The target was Cys-tRNA(Pro)/Cys-tRNA(Cys) deacylase from a Dehalococcoidia bacterium.

Target sequence: MASGTRRKLQSQRKLESMGVAYELVTFDPSIRAAELVAAAAGEDPAAVFKTLVVVDVRPGIRPILAVVPSNRELDLKLLAKHMSTRKLTMASHAEAERLTGLKVGGISALVLAGRGWPVFLDASAQGHDSILVSGGERGVDLRLAPADFIRVTGSVLVGLTA

Starting minibinder: SVEMMREMARIFIKNYQNNIRNYSPRSQRLARRVIRLMRRYIRANSREARRRVLRQMIRVLRQLERSFRRDGQTKALRQARAQRKTAQRYLAQ

The predicted pose of the binder on its target:
């Protein structure tokens, strides 16, 4: 029975394999926008982070993951300072889903950590004891310490929002 | 945006309706007032009408926070505080 119980999400298995403490936070899976997720979960929207897929206009360049608070917008110019190019654009919803294999509202840097894609975490994360990020499935977030998120994802902590 | 706050208000209403049976009578009265204010926000047709509602909502949410704190309703308190901060943010626009 123990080996035949319900399967955990890939993100949960990743965190557990690395000894990372986390809390599972669930909400109505029809809610996809990160700020609405914060509302549904009863959480501070500044502590709920969305994962945005950024692409280079040049073919063959790996996508970038930008992780920013639900109540702020990514500033592509700030992100570009940390890359060798200034030709970055936001992936469309369809492109983001195609690239990640995840649904919008469930795009998770924790799930994608093994892809070798650069991950950037907005510096505001340092102001929180814990942050909420997607677990990789609509209706599921994971709460964990920012330092642990950085360790798991290899993310670079930078200012990404104006 | 106004539409984002309207959507959040719909979610807040649902959360209250799902949990109100677990609140003290005082907190139930205050939660029902918050629900009515959130519905007024959704229906409001002007910036000034929305701002008036937000100001009232903040006042009632502070009262509800105090009532939840007295009752030891820690989760409900956290939620009401987050809602008040959201209302304050939109009022600052």

All structures were predicted, and every verdict on binding was computed from them rather than measured.

## Candidate 1

The binder received Glu7Lys, Met8Asp and Tyr90Leu. In its first helix, Glu7 had rested on target Leu36, and Met8 on target Glu35, Leu36 and Ala39; in its fourth, Tyr90 had grazed Glu35. The result was a large predicted loss, with no reliable binding pose. Aspartate may have been a poor match for a largely nonpolar patch beside an acidic residue.

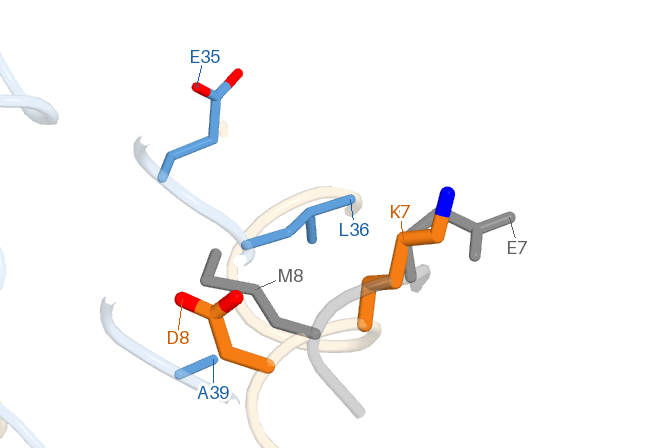
Met8Asp and Glu7Lys near target Glu35, Leu36 and Ala39, with old side chains gray, new ones orange and target residues blue. In every panel, a dashed line is a polar contact in that particular model; the discussion ignores those that don't recur across predictions.

## Candidate 2

Met4Trp replaced a binder side chain that lay against Glu35 and Leu36 in a target helix. It was predicted to be damaging, and the binder's placement became uncertain. A rigid indole probably fitted less easily than flexible methionine.

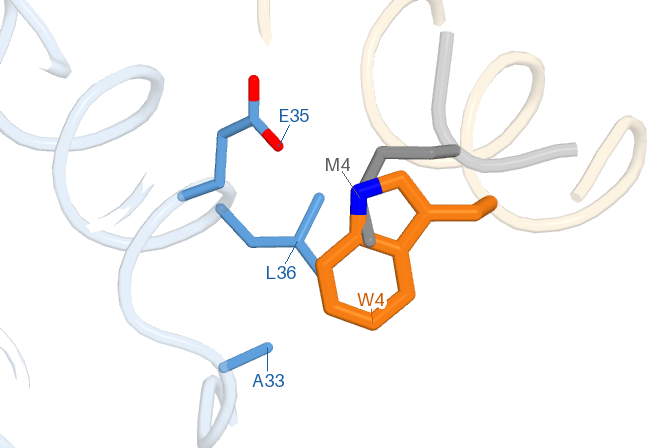
Met4Trp beside target Ala33, Glu35 and Leu36.

## Candidate 3

Tyr90Phe removed the hydroxyl from a binder ring that only brushed target Glu35. The mutation was predicted to be tolerated, with no real change, and was not kept. Phenylalanine made the same glancing contact, suggesting that the hydroxyl contributed little in this pose.

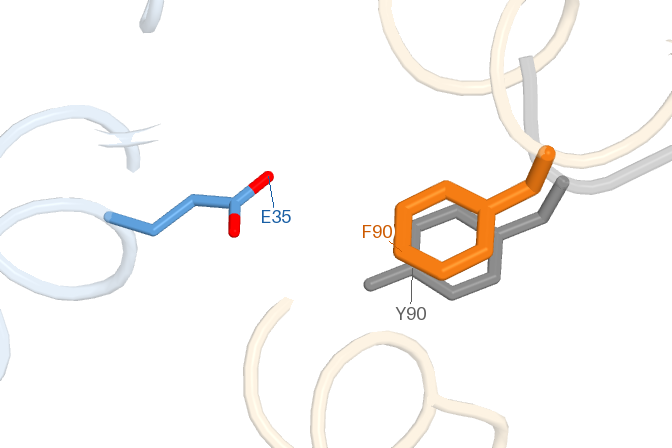
Tyr90Phe beside target Glu35.

## Candidate 4

Phe12Ile, Asn15Asp and Arg78Glu came together. Binder Phe12 had leaned on target Ala39, Asn15 had hydrogen-bonded to that residue's backbone, and Arg78 had skimmed target Gly42 and Glu43. A large predicted loss followed, and no convincing complex formed. Aspartate lacks asparagine's hydrogen-bond donor, and the new glutamate may have repelled Glu43; either could have contributed.

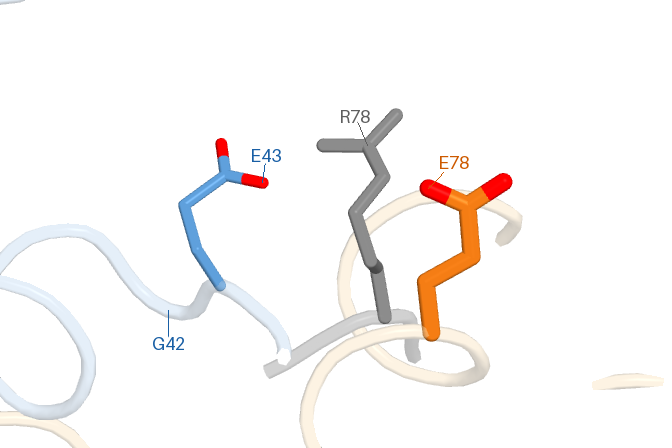
Arg78Glu near target Gly42 and Glu43.

## Candidate 5

Glu7Gln, Met8Asn and Tyr90Phe altered the binder's contacts with target Leu36, with the Glu35, Leu36 and Ala39 patch, and with Glu35, respectively. The combination was predicted to be damaging and gave no dependable pose. Since Tyr90Phe alone had been tolerated, suspicion fell on the first helix, where short, polar asparagine may not have replaced methionine's packing.

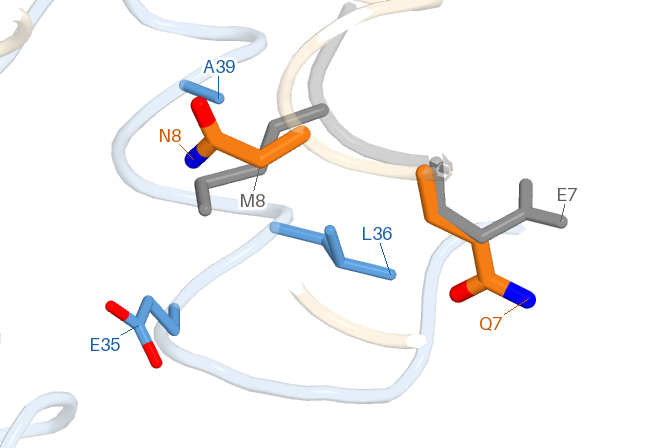
Met8Asn and Glu7Gln facing target Glu35, Leu36 and Ala39.

## Candidate 6

Arg89Tyr changed a residue in the binder's fourth helix that had formed a salt bridge with target Glu35. This brought a predicted gain, and the candidate became the current lead. Tyr89 packed against Asn71 in a target loop and hydrogen-bonded to its backbone, while binder Lys85 settled on target Asp44. These contacts apparently outweighed the lost ion pair.

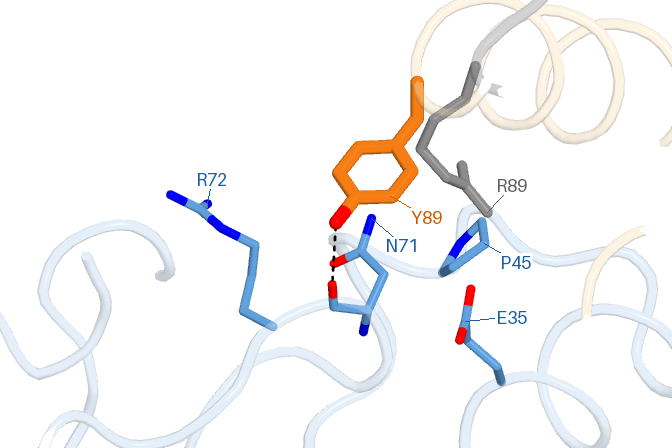
Arg89Tyr among target Glu35, Pro45, Asn71 and Arg72.

## Candidate 7

Met4Val, Lys85Phe and Tyr90Phe were applied to the current lead. There, binder Met4 covered target Glu35 and Leu36, Lys85 formed a salt bridge with target Asp44, and Tyr90 now hydrogen-bonded to Glu35. The predicted loss was large, leaving no credible pose. Removing two polar interactions while shortening a packing side chain offered several possible causes.

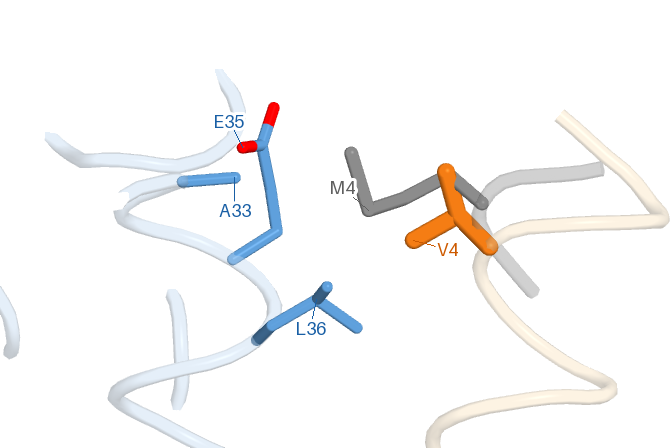
Met4Val near target Ala33, Glu35 and Leu36.

## Candidate 8

This candidate carried Asn22Gly, Thr74Pro and Tyr90Glu. Binder Asn22 and Thr74 had no lasting target contact, whereas Tyr90 hydrogen-bonded to target Glu35. The set was predicted to be advantageous and became the current lead. None of the new residues steadily touched the target, but binder Tyr89 left target Asn71 to hydrogen-bond with Asp44 and pack on Pro45 and Ala46. That shift may have helped, though no single mutation could be credited.

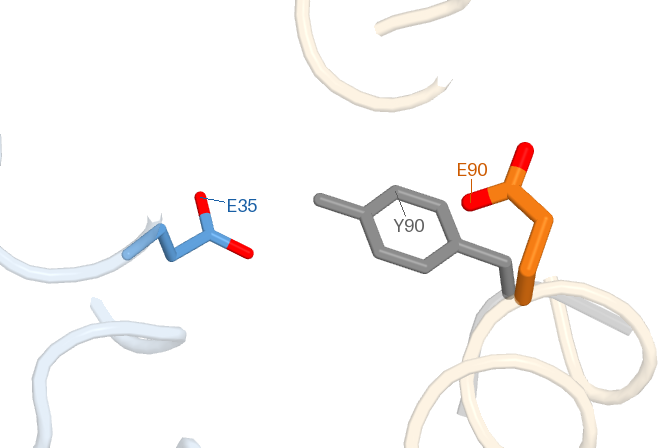
Tyr90Glu near target Glu35.

## Candidate 9

Glu7Arg, Asn15Ile and Tyr89Phe were combined. Binder Glu7 had touched target Leu36, Asn15 had bonded to the target backbone at Ala39, and Tyr89 had hydrogen-bonded to Asp44 while lying across Asp44, Pro45 and Ala46. They produced a large predicted loss and no trustworthy pose. Neither isoleucine nor phenylalanine can donate a side-chain hydrogen bond, so two anchors were probably lost together.

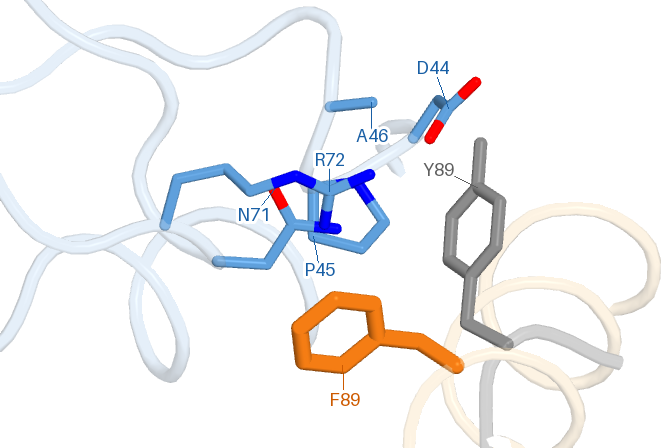
Tyr89Phe among target Asp44, Pro45, Ala46, Asn71 and Arg72.

## Candidate 10

The mutations were Phe12Gln, Tyr16His and Glu90Tyr. Of the outgoing binder residues, only Phe12 steadily touched the target, at Ala39. A predicted gain made this the current lead. Gln12 merely grazed Ala39 and His16 made no steady contact, but Tyr90 recovered its hydrogen bond to target Glu35. Binder Tyr89 returned to target Asn71, and Ala82 met target Asp44 as Lys85 lost its salt bridge there. With tyrosine's removal and return both accompanying gains, position 90 alone could hardly explain the outcomes.

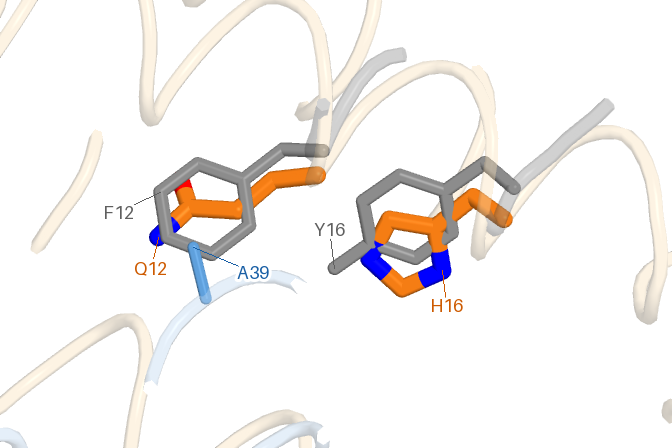
Phe12Gln and Tyr16His with target Ala39.

## Candidate 11

Ile11Leu, Arg78Ala and Thr86Ile followed. Binder Ile11 had nestled against target Leu36, Ala39 and Ala40, Arg78 against the like-charged target Arg143, and Thr86 against target Pro45. The trio was predicted to be severely damaging, and the pose became unreliable. Leucine's different branching or the added bulk at 86 may have spoiled a close fit.

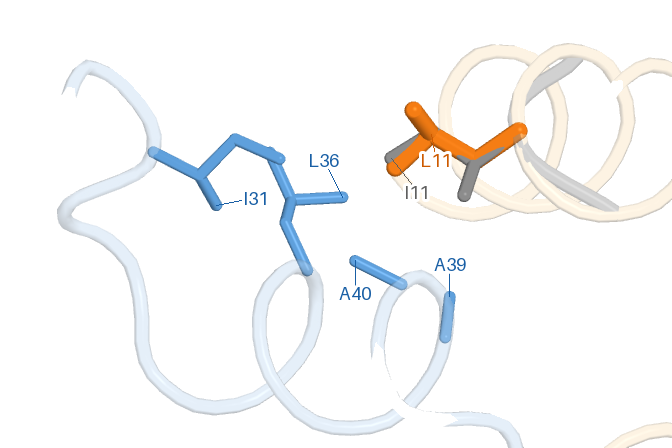
Ile11Leu, laid onto the earlier design's pose, with target Ile31, Leu36, Ala39 and Ala40.

## Candidate 12

The binder took Met4Leu, Gln79Arg and Tyr90Val. Met4 had packed on target Glu35 and Leu36, Gln79 had packed on target Gly42, and Tyr90 had hydrogen-bonded to Glu35. The outcome was a large predicted loss. Leu4 and Arg79 kept the same partners, while Val90 lost steady contact. That explained little, because an earlier lead had also lacked the Tyr90 bond.

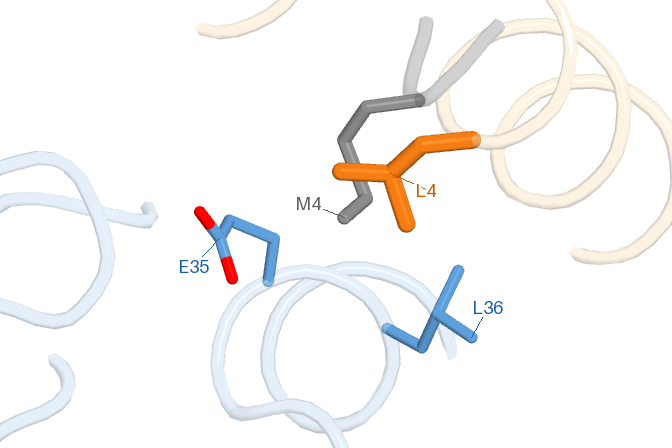
Met4Leu against target Glu35 and Leu36.

## Candidate 13

Met8Val, Arg78Tyr and Tyr89Thr replaced binder residues that contacted target Glu35 and Ala39, Arg143, and Asn71, respectively. Together they were predicted to be damaging. Tyr78 packed on and hydrogen-bonded to target Glu43, but Val8 reached only Ala39, Thr89 scarcely met Asn71, and binder Lys85 left target Asp44. The shorter side chains probably surrendered more than Tyr78 added.

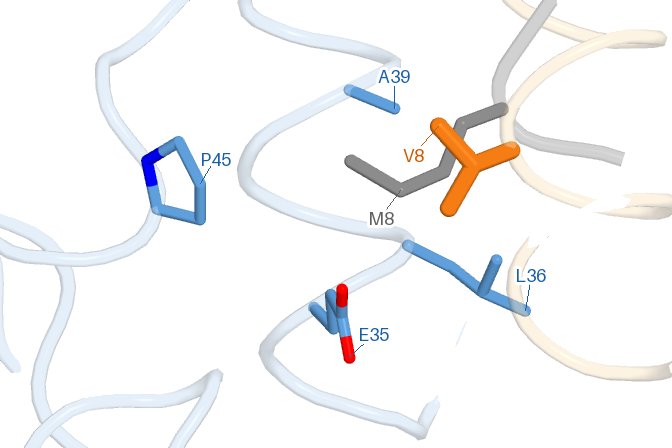
Met8Val near target Glu35, Leu36, Ala39 and Pro45.

## Candidate 14

Met4Leu was paired with Gln79Ser and Tyr89Ser. The original binder residues had engaged target Glu35 and Leu36, Gly42, and Asn71, in that order. A large loss was predicted. Leu4 and Ser79 retained their partners, but Ser89 had none, and the contacts of binder Lys85 with target Asp44 and Tyr90 with Glu35 vanished. Serine's short reach at 89 may have loosened this end of the helix.

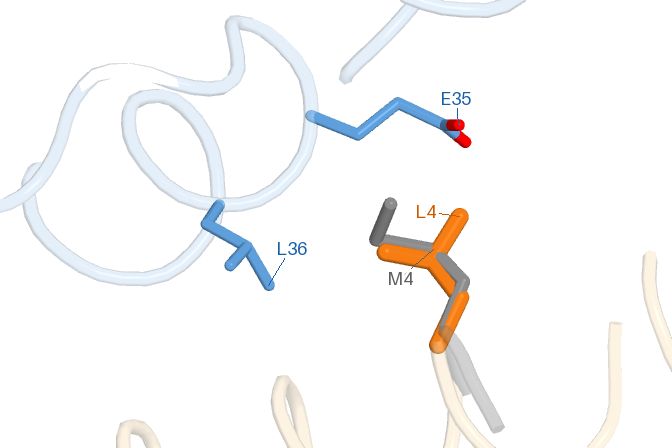
Met4Leu beside target Glu35 and Leu36.

## Candidate 15

Gln12Asp, Gln79Asn and Ala82Lys were introduced. Binder Gln12 had brushed target Ala39, while Gln79 lay on Gly42 and Ala82 on Glu43 and Asp44 of a target loop. These were predicted to be highly damaging, with no settled pose. Although lysine complemented the loop's charge, it may have been too large for the space alanine occupied.

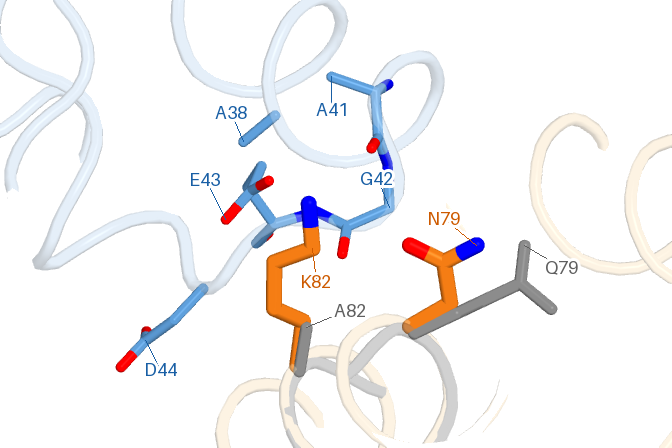
Ala82Lys and Gln79Asn, laid onto the earlier design's pose, near target Ala38, Ala41, Gly42, Glu43 and Asp44.

## Candidate 16

Met4Val, Ile11Val and Arg78Lys each shortened a binder side chain. Met4 had touched target Glu35 and Leu36, Ile11 had touched Leu36, Ala39 and Ala40, and Arg78 had lain against Arg143. The predicted loss was large, and no pose could be trusted. The two valines plausibly left the nonpolar face of the target helix poorly covered.

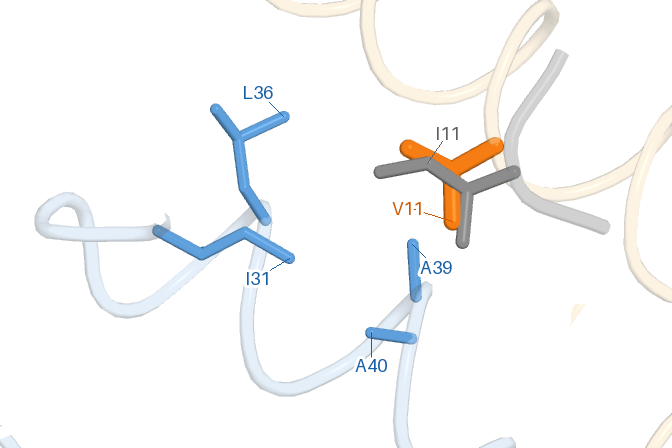
Ile11Val with target Ile31, Leu36, Ala39 and Ala40.

## Candidate 17

Asn19Glu, Val34Ala and Arg78Lys were tried together. Binder Asn19 and Val34 lacked steady target contacts, and Arg78 pressed on target Arg143. This was predicted to be advantageous and became the current lead. Glu19 and Ala34 made no lasting contact either, but Lys78, though still near Arg143, formed a salt bridge with target Glu43. Binder Asn15 added a hydrogen bond to the backbone of target Ala40, and Lys85 regained its salt bridge with target Asp44 as Ala82 left that residue. Better charge pairing was a likely contributor, which cast further suspicion on the valines of candidate 16.

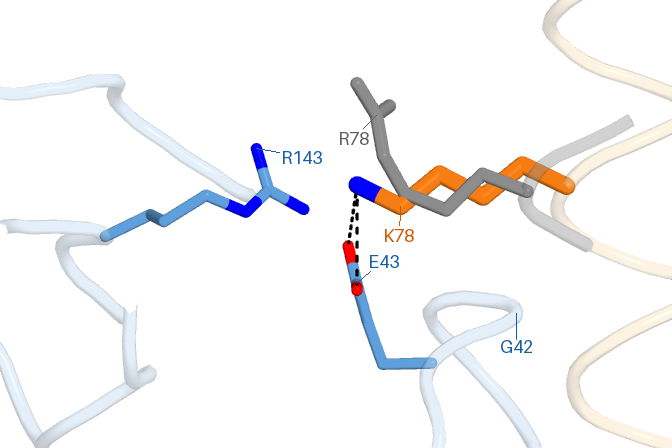
Arg78Lys near target Gly42, Glu43 and Arg143.

## Candidate 18

Met8Lys replaced the binder methionine resting on target Glu35 and Ala39. On its own it caused a large predicted loss, with no reliable pose. Despite the nearby glutamate, the site apparently favored nonpolar packing over a complementary charge.

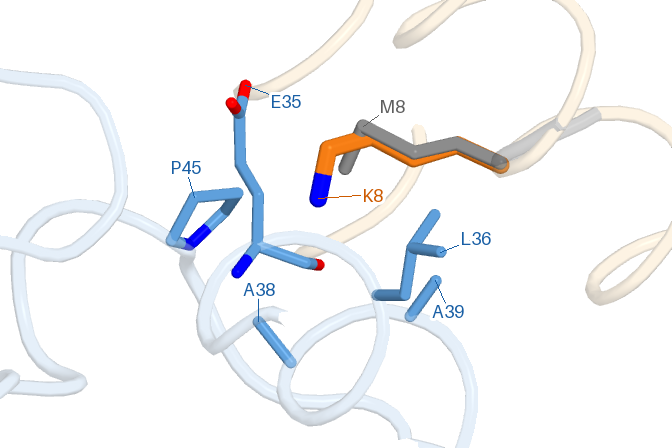
Met8Lys, laid onto the earlier design's pose, among target Glu35, Leu36, Ala38, Ala39 and Pro45.

## The final design

Candidate 17 was the best overall, a large predicted gain over the start, with a confidently modelled interface. It carried Phe12Gln, Tyr16His, Asn19Glu, Asn22Gly, Val34Ala, Thr74Pro, Arg78Lys and Arg89Tyr.

Final sequence: SVEMMREMARIQIKNHQNEIRGYSPRSQRLARRAIRLMRRYIRANSREARRRVLRQMIRVLRQLERSFRRDGQPKALKQARAQRKTAQYYLAQ

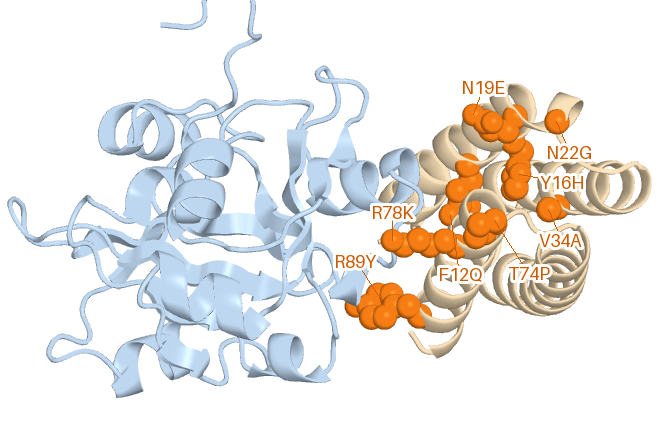
The final complex, with the target pale blue, the binder pale orange and side chains differing from the start as orange spheres.

## What the predictions favored

On the binder's first helix, the predictions favored nonpolar Met4, Met8 and Ile11 over the target surface formed by Glu35, Leu36, Ala39 and Ala40. Glu7 flanked Leu36, and Asn15 supplied hydrogen bonds to the backbone of Ala39 and Ala40. Tryptophan at 4 and lysine at 8 were each damaging alone. Every other replacement at these five positions appeared in a predicted loss, though always alongside other mutations.

On the fourth helix, they favored lysines at 78 and 85 to pair with target Glu43 and Asp44, with Gln79 on Gly42 and a small Ala82 against the same loop. Tyrosine at 89, offering both a ring and a hydrogen-bond donor to target Asn71, was the only gain isolated to one mutation. Tyr90 bonded to target Glu35 but was more replaceable. The changes to avoid appeared to be charge or misfitting shapes on the nonpolar patch, bulk at 82, short side chains at 89, and loss of the donor at 15.